Engineer: The binder covers a largely hydrophobic, helical surface of GrpE, a protein from Bacillota.

Target sequence: MEENKDLEEVLSEENVKKQEQAEGIEETAQAEEALEGEVVDEAAEKIARLEQQAAENFDKYQRCMAEFDNFRKRTTREKASLYDDGVRDTLEKLLMVVDNLERAVAAQEGKAEENDSFFKGVQMTLKQFQEVLHGLGVEEIKAMGEQFDPNLHAAVAHEDDENYGENEIILEMLKGYKYKDKVIRHSMVKVAN

Starting binder, a 63-residue minibinder: GMTKKELKILLALTTALGIALYAIAVMQAKANGEPEPSEEIKEELKKMFEYYKKIKEELEKLD

A model of the two together, with the target as the first chain:
Amino acid sequence: MEENKDLEEVLSEENVKKQEQAEGIEETAQAEEALEGEVVDEAAEKIARLEQQAAENFDKYQRCMAEFDNFRKRTTREKASLYDDGVRDTLEKLLMVVDNLERAVAAQEGKAEENDSFFKGVQMTLKQFQEVLHGLGVEEIKAMGEQFDPNLHAAVAHEDDENYGENEIILEMLKGYKYKDKVIRHSMVKVAN
Amino acid sequence: GMTKKELKILLALTTALGIALYAIAVMQAKANGEPEPSEEIKEELKKMFEYYKKIKEELEKLD
């Protein structure tokens, strides 16, 4: 992939040099003291034809270089997008493992004894993992107590309860996450009213 | 006190999560046109790696 950038640069330099060489040709025909108007006119016509051919070739060259530059820019942008897609795909699968770990920690938090070194080790591992995710730009979608938003949340259960507001999220069943302003996974929620 | 079995499980968990996070960090750097993850990300990954080393040392003491 780095080779594509180097190749583009080399080709650009080569083409510029060829252009400069081509421009040096057009003034070779010369009417010395030749005031033979007919001969001078024929040489001038040949020079004009050669100049026209050079201009046409230069235009073709410029169009080719513009097309190559556009292709290079598009390819670079596409590669960056592919890497971002890879991050999101990997996160989506990895988050299922995180869900299970979070569930296991939550189930033990009120039961685990202070000297349970294995539980504390799992807690530390999960904490460090969450810290790295946050540093990478992965953010949890806020759900509990929020207004339901179909762009962020998926309602999988509904209940009427006068203790809550209209369309209020009352239970988070699965954490949602976003990365670079795009939702990786919607929160799965229970909504009241 | 963790047992040898518990240390092996914790080591496997830390390793798998660490490798996945490192892969994500590298892909993010490439998406941003950077040769490496940011220094902030590297520092967080280093903390996780240091914890991995502590677990590994504890496991080796039980041999």

How do they meet?

Analyst: The binder's first helix runs from the target's Phe118, past Phe129 and Leu136, to Tyr83. Its second helix lies against target Met124, Gln128, Val132 and Gly135. Every structure and outcome here is a prediction, with no measured affinity behind it. Each trial is compared with the working design, the best so far.

Engineer: Does the binder replacement Ala31→Leu raise, lower or preserve binding?

Analyst: It lowers predicted binding sharply. Ala31, late in the first helix, rests against target Tyr83. With leucine, no reliable bound arrangement emerges, possibly because the larger side chain lacks room.

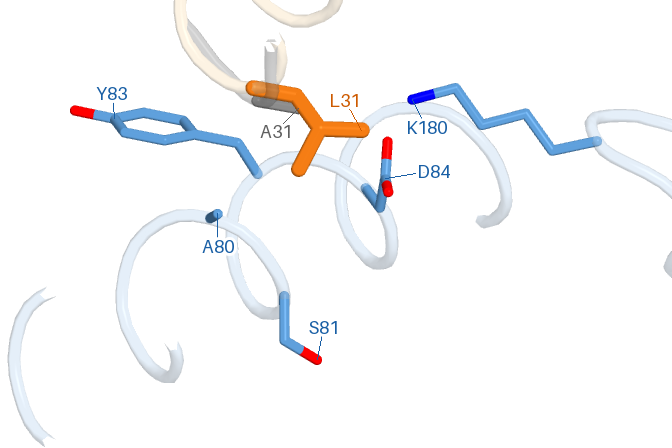
Ala31→Leu overlaid on the earlier pose near target Tyr83 and Asp84, with the old side chain gray, the new one orange and target residues blue. Here and below, any dashes link polar atoms that lie close in one sampled model; the description keeps to bonds found in a majority of the models.

Engineer: What does Ala31→Tyr mean for target engagement?

Analyst: Probably much weaker engagement. An aromatic ring could in principle stack on target Tyr83, but the complex again has no dependable placement. That suggests a tight space.

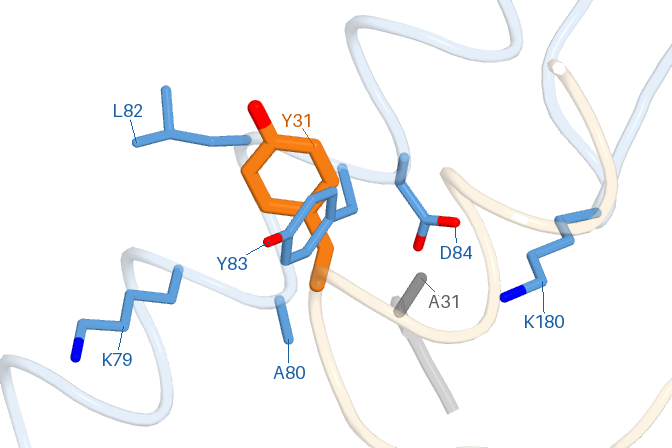
Ala31→Tyr overlaid on the earlier pose near target Ala80, Tyr83 and Asp84.

Engineer: What do Ala31→Glu and Leu45→Lys together do to affinity?

Analyst: They greatly reduce predicted affinity. Leu45, in the second helix, only grazes target Val132, and the variant has no trustworthy pose. Both replacements put charge where a nonpolar residue sits, so their effects can't be separated. We keep the starting design.

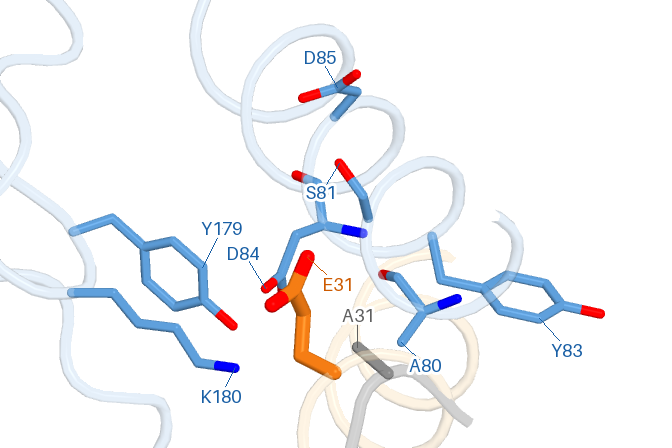
Ala31→Glu overlaid on the earlier pose near target Tyr83, Asp84 and Lys180.

Engineer: Any binding benefit from Gln28→His?

Analyst: Yes, a predicted benefit, and it joins the working design. Like glutamine, this first-helix histidine packs against target Leu136 and hydrogen-bonds to its backbone and to Tyr179. Binder Met27 gains contact with Tyr83 and Met48 with Gln128, while binder Tyr51 loses Gln128 and its bond to the Gly121 backbone. The ring may hold the same polar contacts with less flexibility.

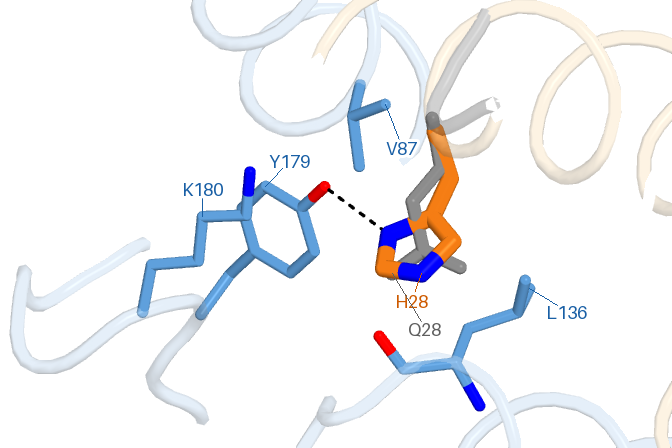
Gln28→His beside target Leu136 and Tyr179.

Engineer: If we introduce Phe49→Tyr and Tyr51→Asn, should the binder improve?

Analyst: Yes, improvement is expected, and both carry forward. In the second helix, position 49 makes no lasting target contact with either residue. Position 51 trades packing on target Met124 for a hydrogen bond to Gln128, while binder Thr14 loses contact with Thr125. The new bond is a plausible cause, but neither replacement is tested alone.

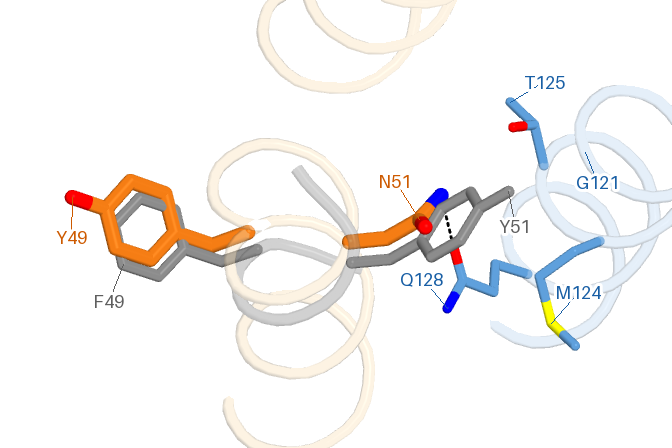
Tyr51→Asn and Phe49→Tyr, with target Met124, Thr125 and Gln128.

Engineer: Does Leu21→Trp strengthen, weaken or preserve binding?

Analyst: It weakens predicted binding severely. Leu21, midway along the first helix, sits against target Phe129, Val132 and Leu133. Tryptophan leaves no convincing bound pose. It suits the patch's greasy character but is probably too bulky.

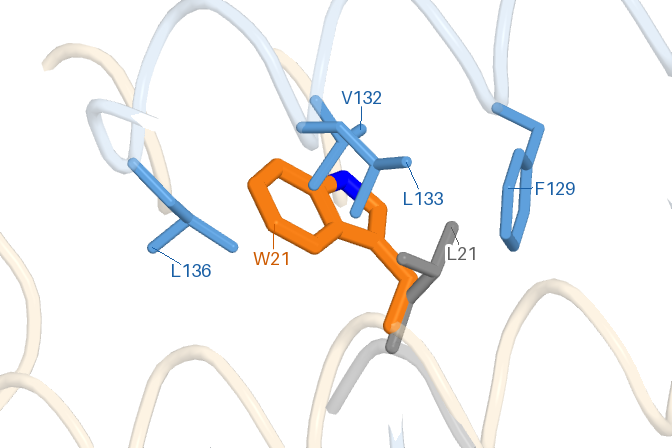
Leu21→Trp overlaid on the earlier pose near target Phe129, Val132 and Leu133.

Engineer: What consequence do you predict for Ala25→Val?

Analyst: Probably no change in engagement. Alanine, in the first helix, just brushes target Leu136, whereas valine packs against it. The added contact brings no clear advantage, so Ala25 stays.

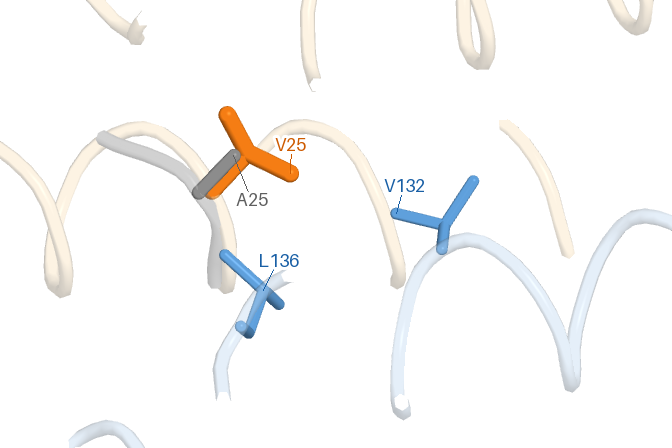
Ala25→Val beside target Val132 and Leu136.

Engineer: What does Leu10→Phe do to affinity?

Analyst: It cuts predicted affinity steeply. Leu10, early in the first helix, lies on target Gly121 and Val122. Phenylalanine keeps both and reaches Phe118, but binder Leu13 loses Leu101 and binder Glu44 loses Val132. The ring may wedge the helices apart where glycine otherwise allows a close approach.

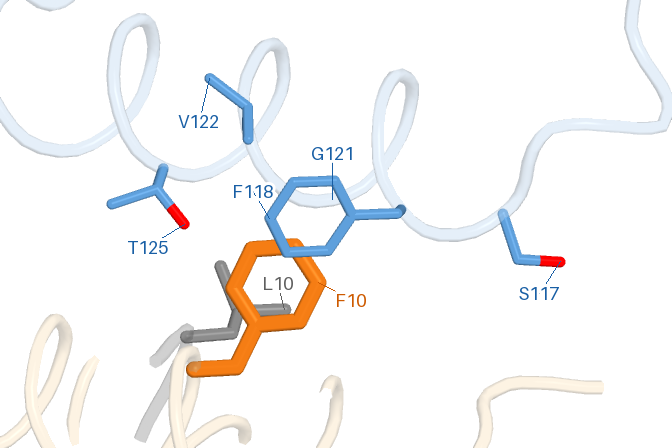
Leu10→Phe with target Phe118, Gly121 and Val122.

Engineer: Is there any gain from Glu36→Pro?

Analyst: None. It's a major predicted liability, leaving no credible docked arrangement. Glu36 lies in the loop between the binder's helices and has no persistent target contact, so contacts don't explain this. Proline may restrict a turn that positions the helices.

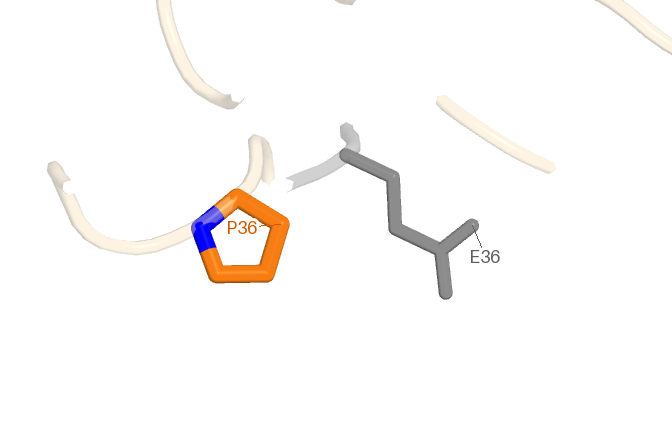
Glu36→Pro overlaid on the earlier pose, with no target residue close enough to draw.

Engineer: Should we expect improvement with Met27→Tyr?

Analyst: No, expect a decline. Met27, in the first helix, covers target Tyr83, Gly86 and Val87. Tyrosine gives up Val87, while binder His28 stops packing on Tyr179 and Glu44 on Val132. A flexible chain probably follows this surface better than a rigid ring.

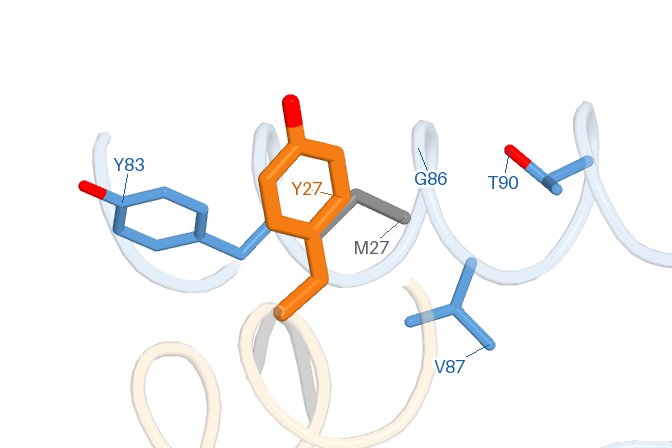
Met27→Tyr against target Tyr83, Gly86 and Val87.

Engineer: Do Ala20→Phe and Asn32→Tyr raise, lower or preserve binding?

Analyst: They lower predicted binding considerably. Both are in the first helix. Position 20 still touches target Leu94, while position 32 exchanges a hydrogen bond to target Lys180 for packing against it. Either added ring could be a poor fit, and this trial can't say which.

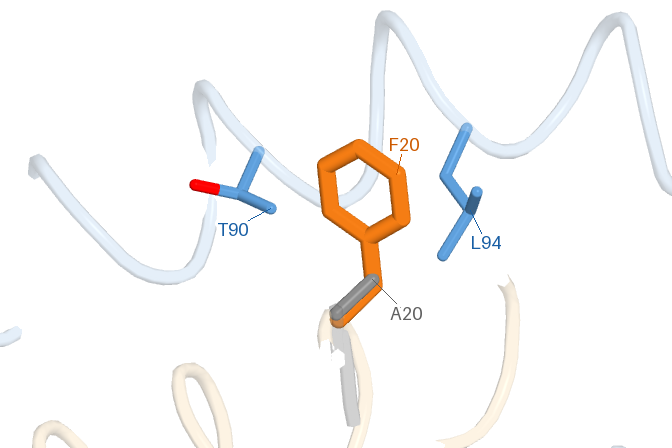
Ala20→Phe near target Thr90 and Leu94.

Engineer: How would the reversal His28→Gln affect engagement?

Analyst: Probably weaker engagement. Glutamine keeps the hydrogen bond to target Tyr179 and bonds to the Leu136 backbone, but lacks the packing on Tyr179 that histidine now has. Binder Met27 loses Tyr83, though Ile24 gains Leu136. The ring's shape seems to matter beyond its hydrogen bonding.

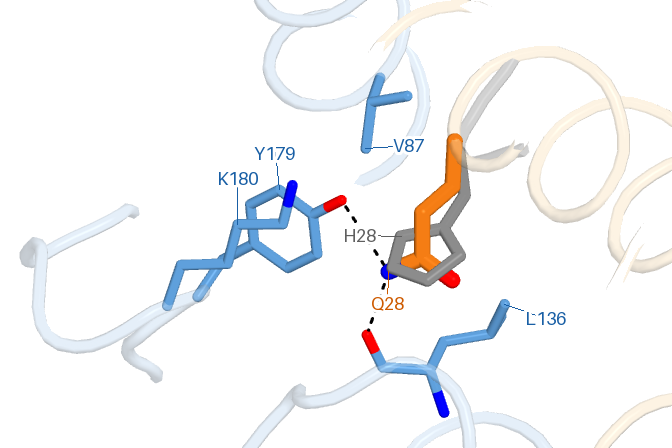
His28→Gln beside target Leu136 and Tyr179.

Engineer: And what does Asn32→Ser do to affinity?

Analyst: It leaves predicted affinity about the same. The shorter serine loses the hydrogen bond to target Lys180 and hardly reaches it. That bond appears dispensable, so its loss alone is unlikely to explain the result for Ala20→Phe with Asn32→Tyr. Asn32 stays.

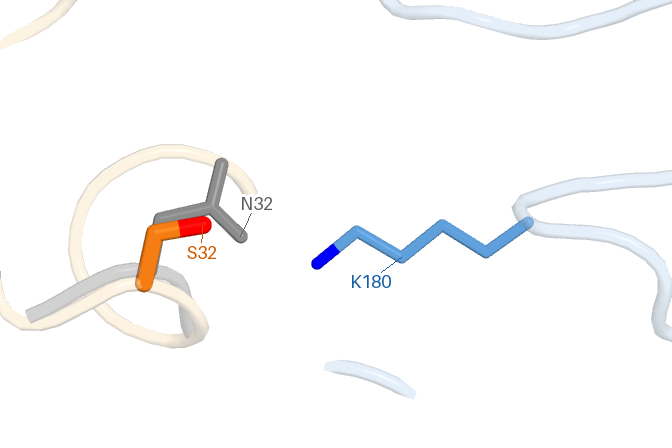
Asn32→Ser near target Lys180.

Engineer: Any benefit from Ile41→Val?

Analyst: No predicted benefit, and no harm. Both side chains pack from the second helix onto target Gly135 and Leu136, and binder Glu44 picks up contact with Glu131. Isoleucine's extra carbon seems unnecessary, but the working design retains it.

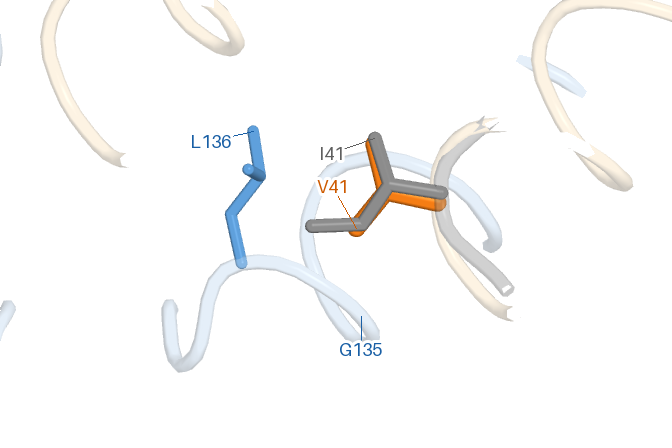
Ile41→Val against target Gly135 and Leu136.

Engineer: If we combine Leu21→Ile with His28→Gln, should the binder improve?

Analyst: No, a decline is expected. Isoleucine keeps target Phe129, Val132 and Leu133 and adds Leu136, while glutamine again bonds to the Leu136 backbone and lacks packing on Tyr179. Binder Ile24 trades Val87 for Leu136, Met27 loses Tyr83, and Leu45 loses Val132. His28→Gln is unfavorable alone, so isoleucine's own effect remains unclear.

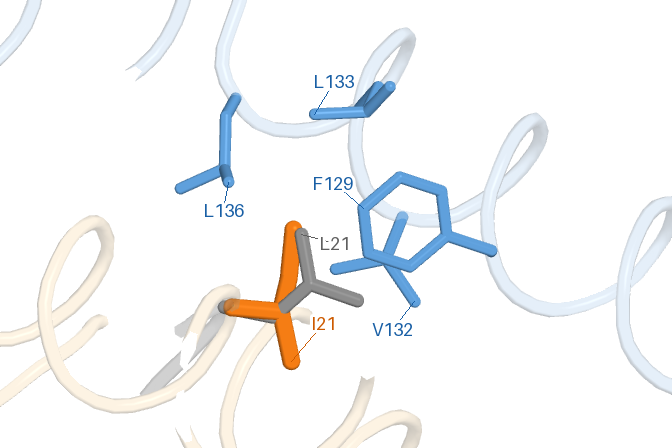
Leu21→Ile among target Phe129, Val132, Leu133 and Leu136.

Engineer: Does Asn51→His raise, lower or preserve binding?

Analyst: It lowers predicted binding. Asparagine hydrogen-bonds to target Gln128. Histidine bonds to Thr125 instead and packs against Met124, Thr125 and Gln128. Broader contact doesn't help, so this site may prefer a compact amide to a ring.

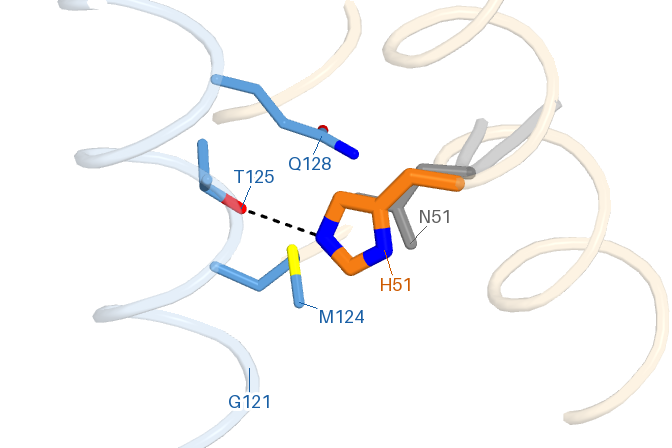
Asn51→His with target Met124, Thr125 and Gln128.

Engineer: What consequence do you predict for Leu21→Ala?

Analyst: Probably stronger engagement, so it enters the working design. Alanine keeps target Phe129 and Val132 but gives up Leu133. Binder Ile24 and Ala25 now pack on Leu136, and Met48 on Phe129, while Ala20 loses Leu94 and His28 its packing on Tyr179. Less bulk may let the neighbors settle closer, which also fits the tryptophan result.

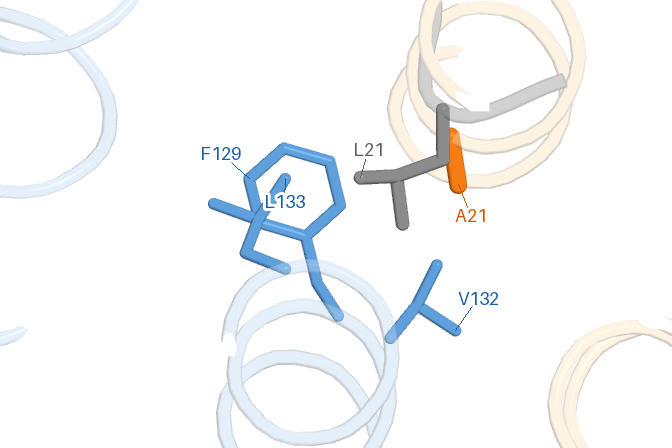
Leu21→Ala beside target Phe129, Val132 and Leu133.

Engineer: Which design comes out best overall?

Analyst: The one carrying Leu21→Ala, Gln28→His, Phe49→Tyr and Tyr51→Asn. Its modelled interface is confident, and it is predicted to be far better than the start.

Final sequence: GMTKKELKILLALTTALGIAAYAIAVMHAKANGEPEPSEEIKEELKKMYENYKKIKEELEKLD

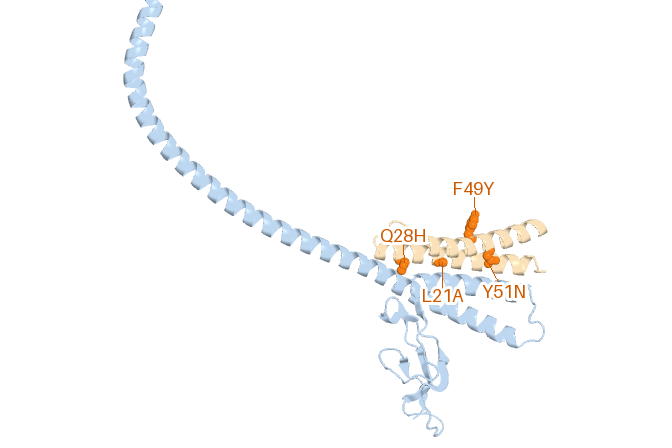
The final complex, with the target pale blue, the binder pale orange and side chains that differ from the start as orange spheres.

Engineer: So what does this target want from a binder?

Analyst: The predictions favor a close-fitting, mostly aliphatic face. Binder Leu10 covers target Gly121 and Val122, Leu13 reaches Leu101, Leu17 meets Phe129, and Ile24 spans Val87, Leu91, Leu133 and Leu136. Of these, only Leu10 is varied, so the rest are supported by contacts alone. From the second helix, Leu45 and Met48 pack on Val132, and either isoleucine or valine serves at 41.

They favor small alanines at binder positions 21 and 31, and flexible methionine at 27. Among polar residues, they favor histidine at 28, bonding to target Tyr179 and the Leu136 backbone, and asparagine over histidine at 51, facing Thr125 and Gln128. Position 25 tolerates valine, and 32 serine.

They argue against aromatic replacements at 10, 21, 27 and 31, leucine at 31, and proline at loop position 36. On this surface, a larger side chain with more contacts can give weaker predicted binding than a small one that lets its neighbors fit.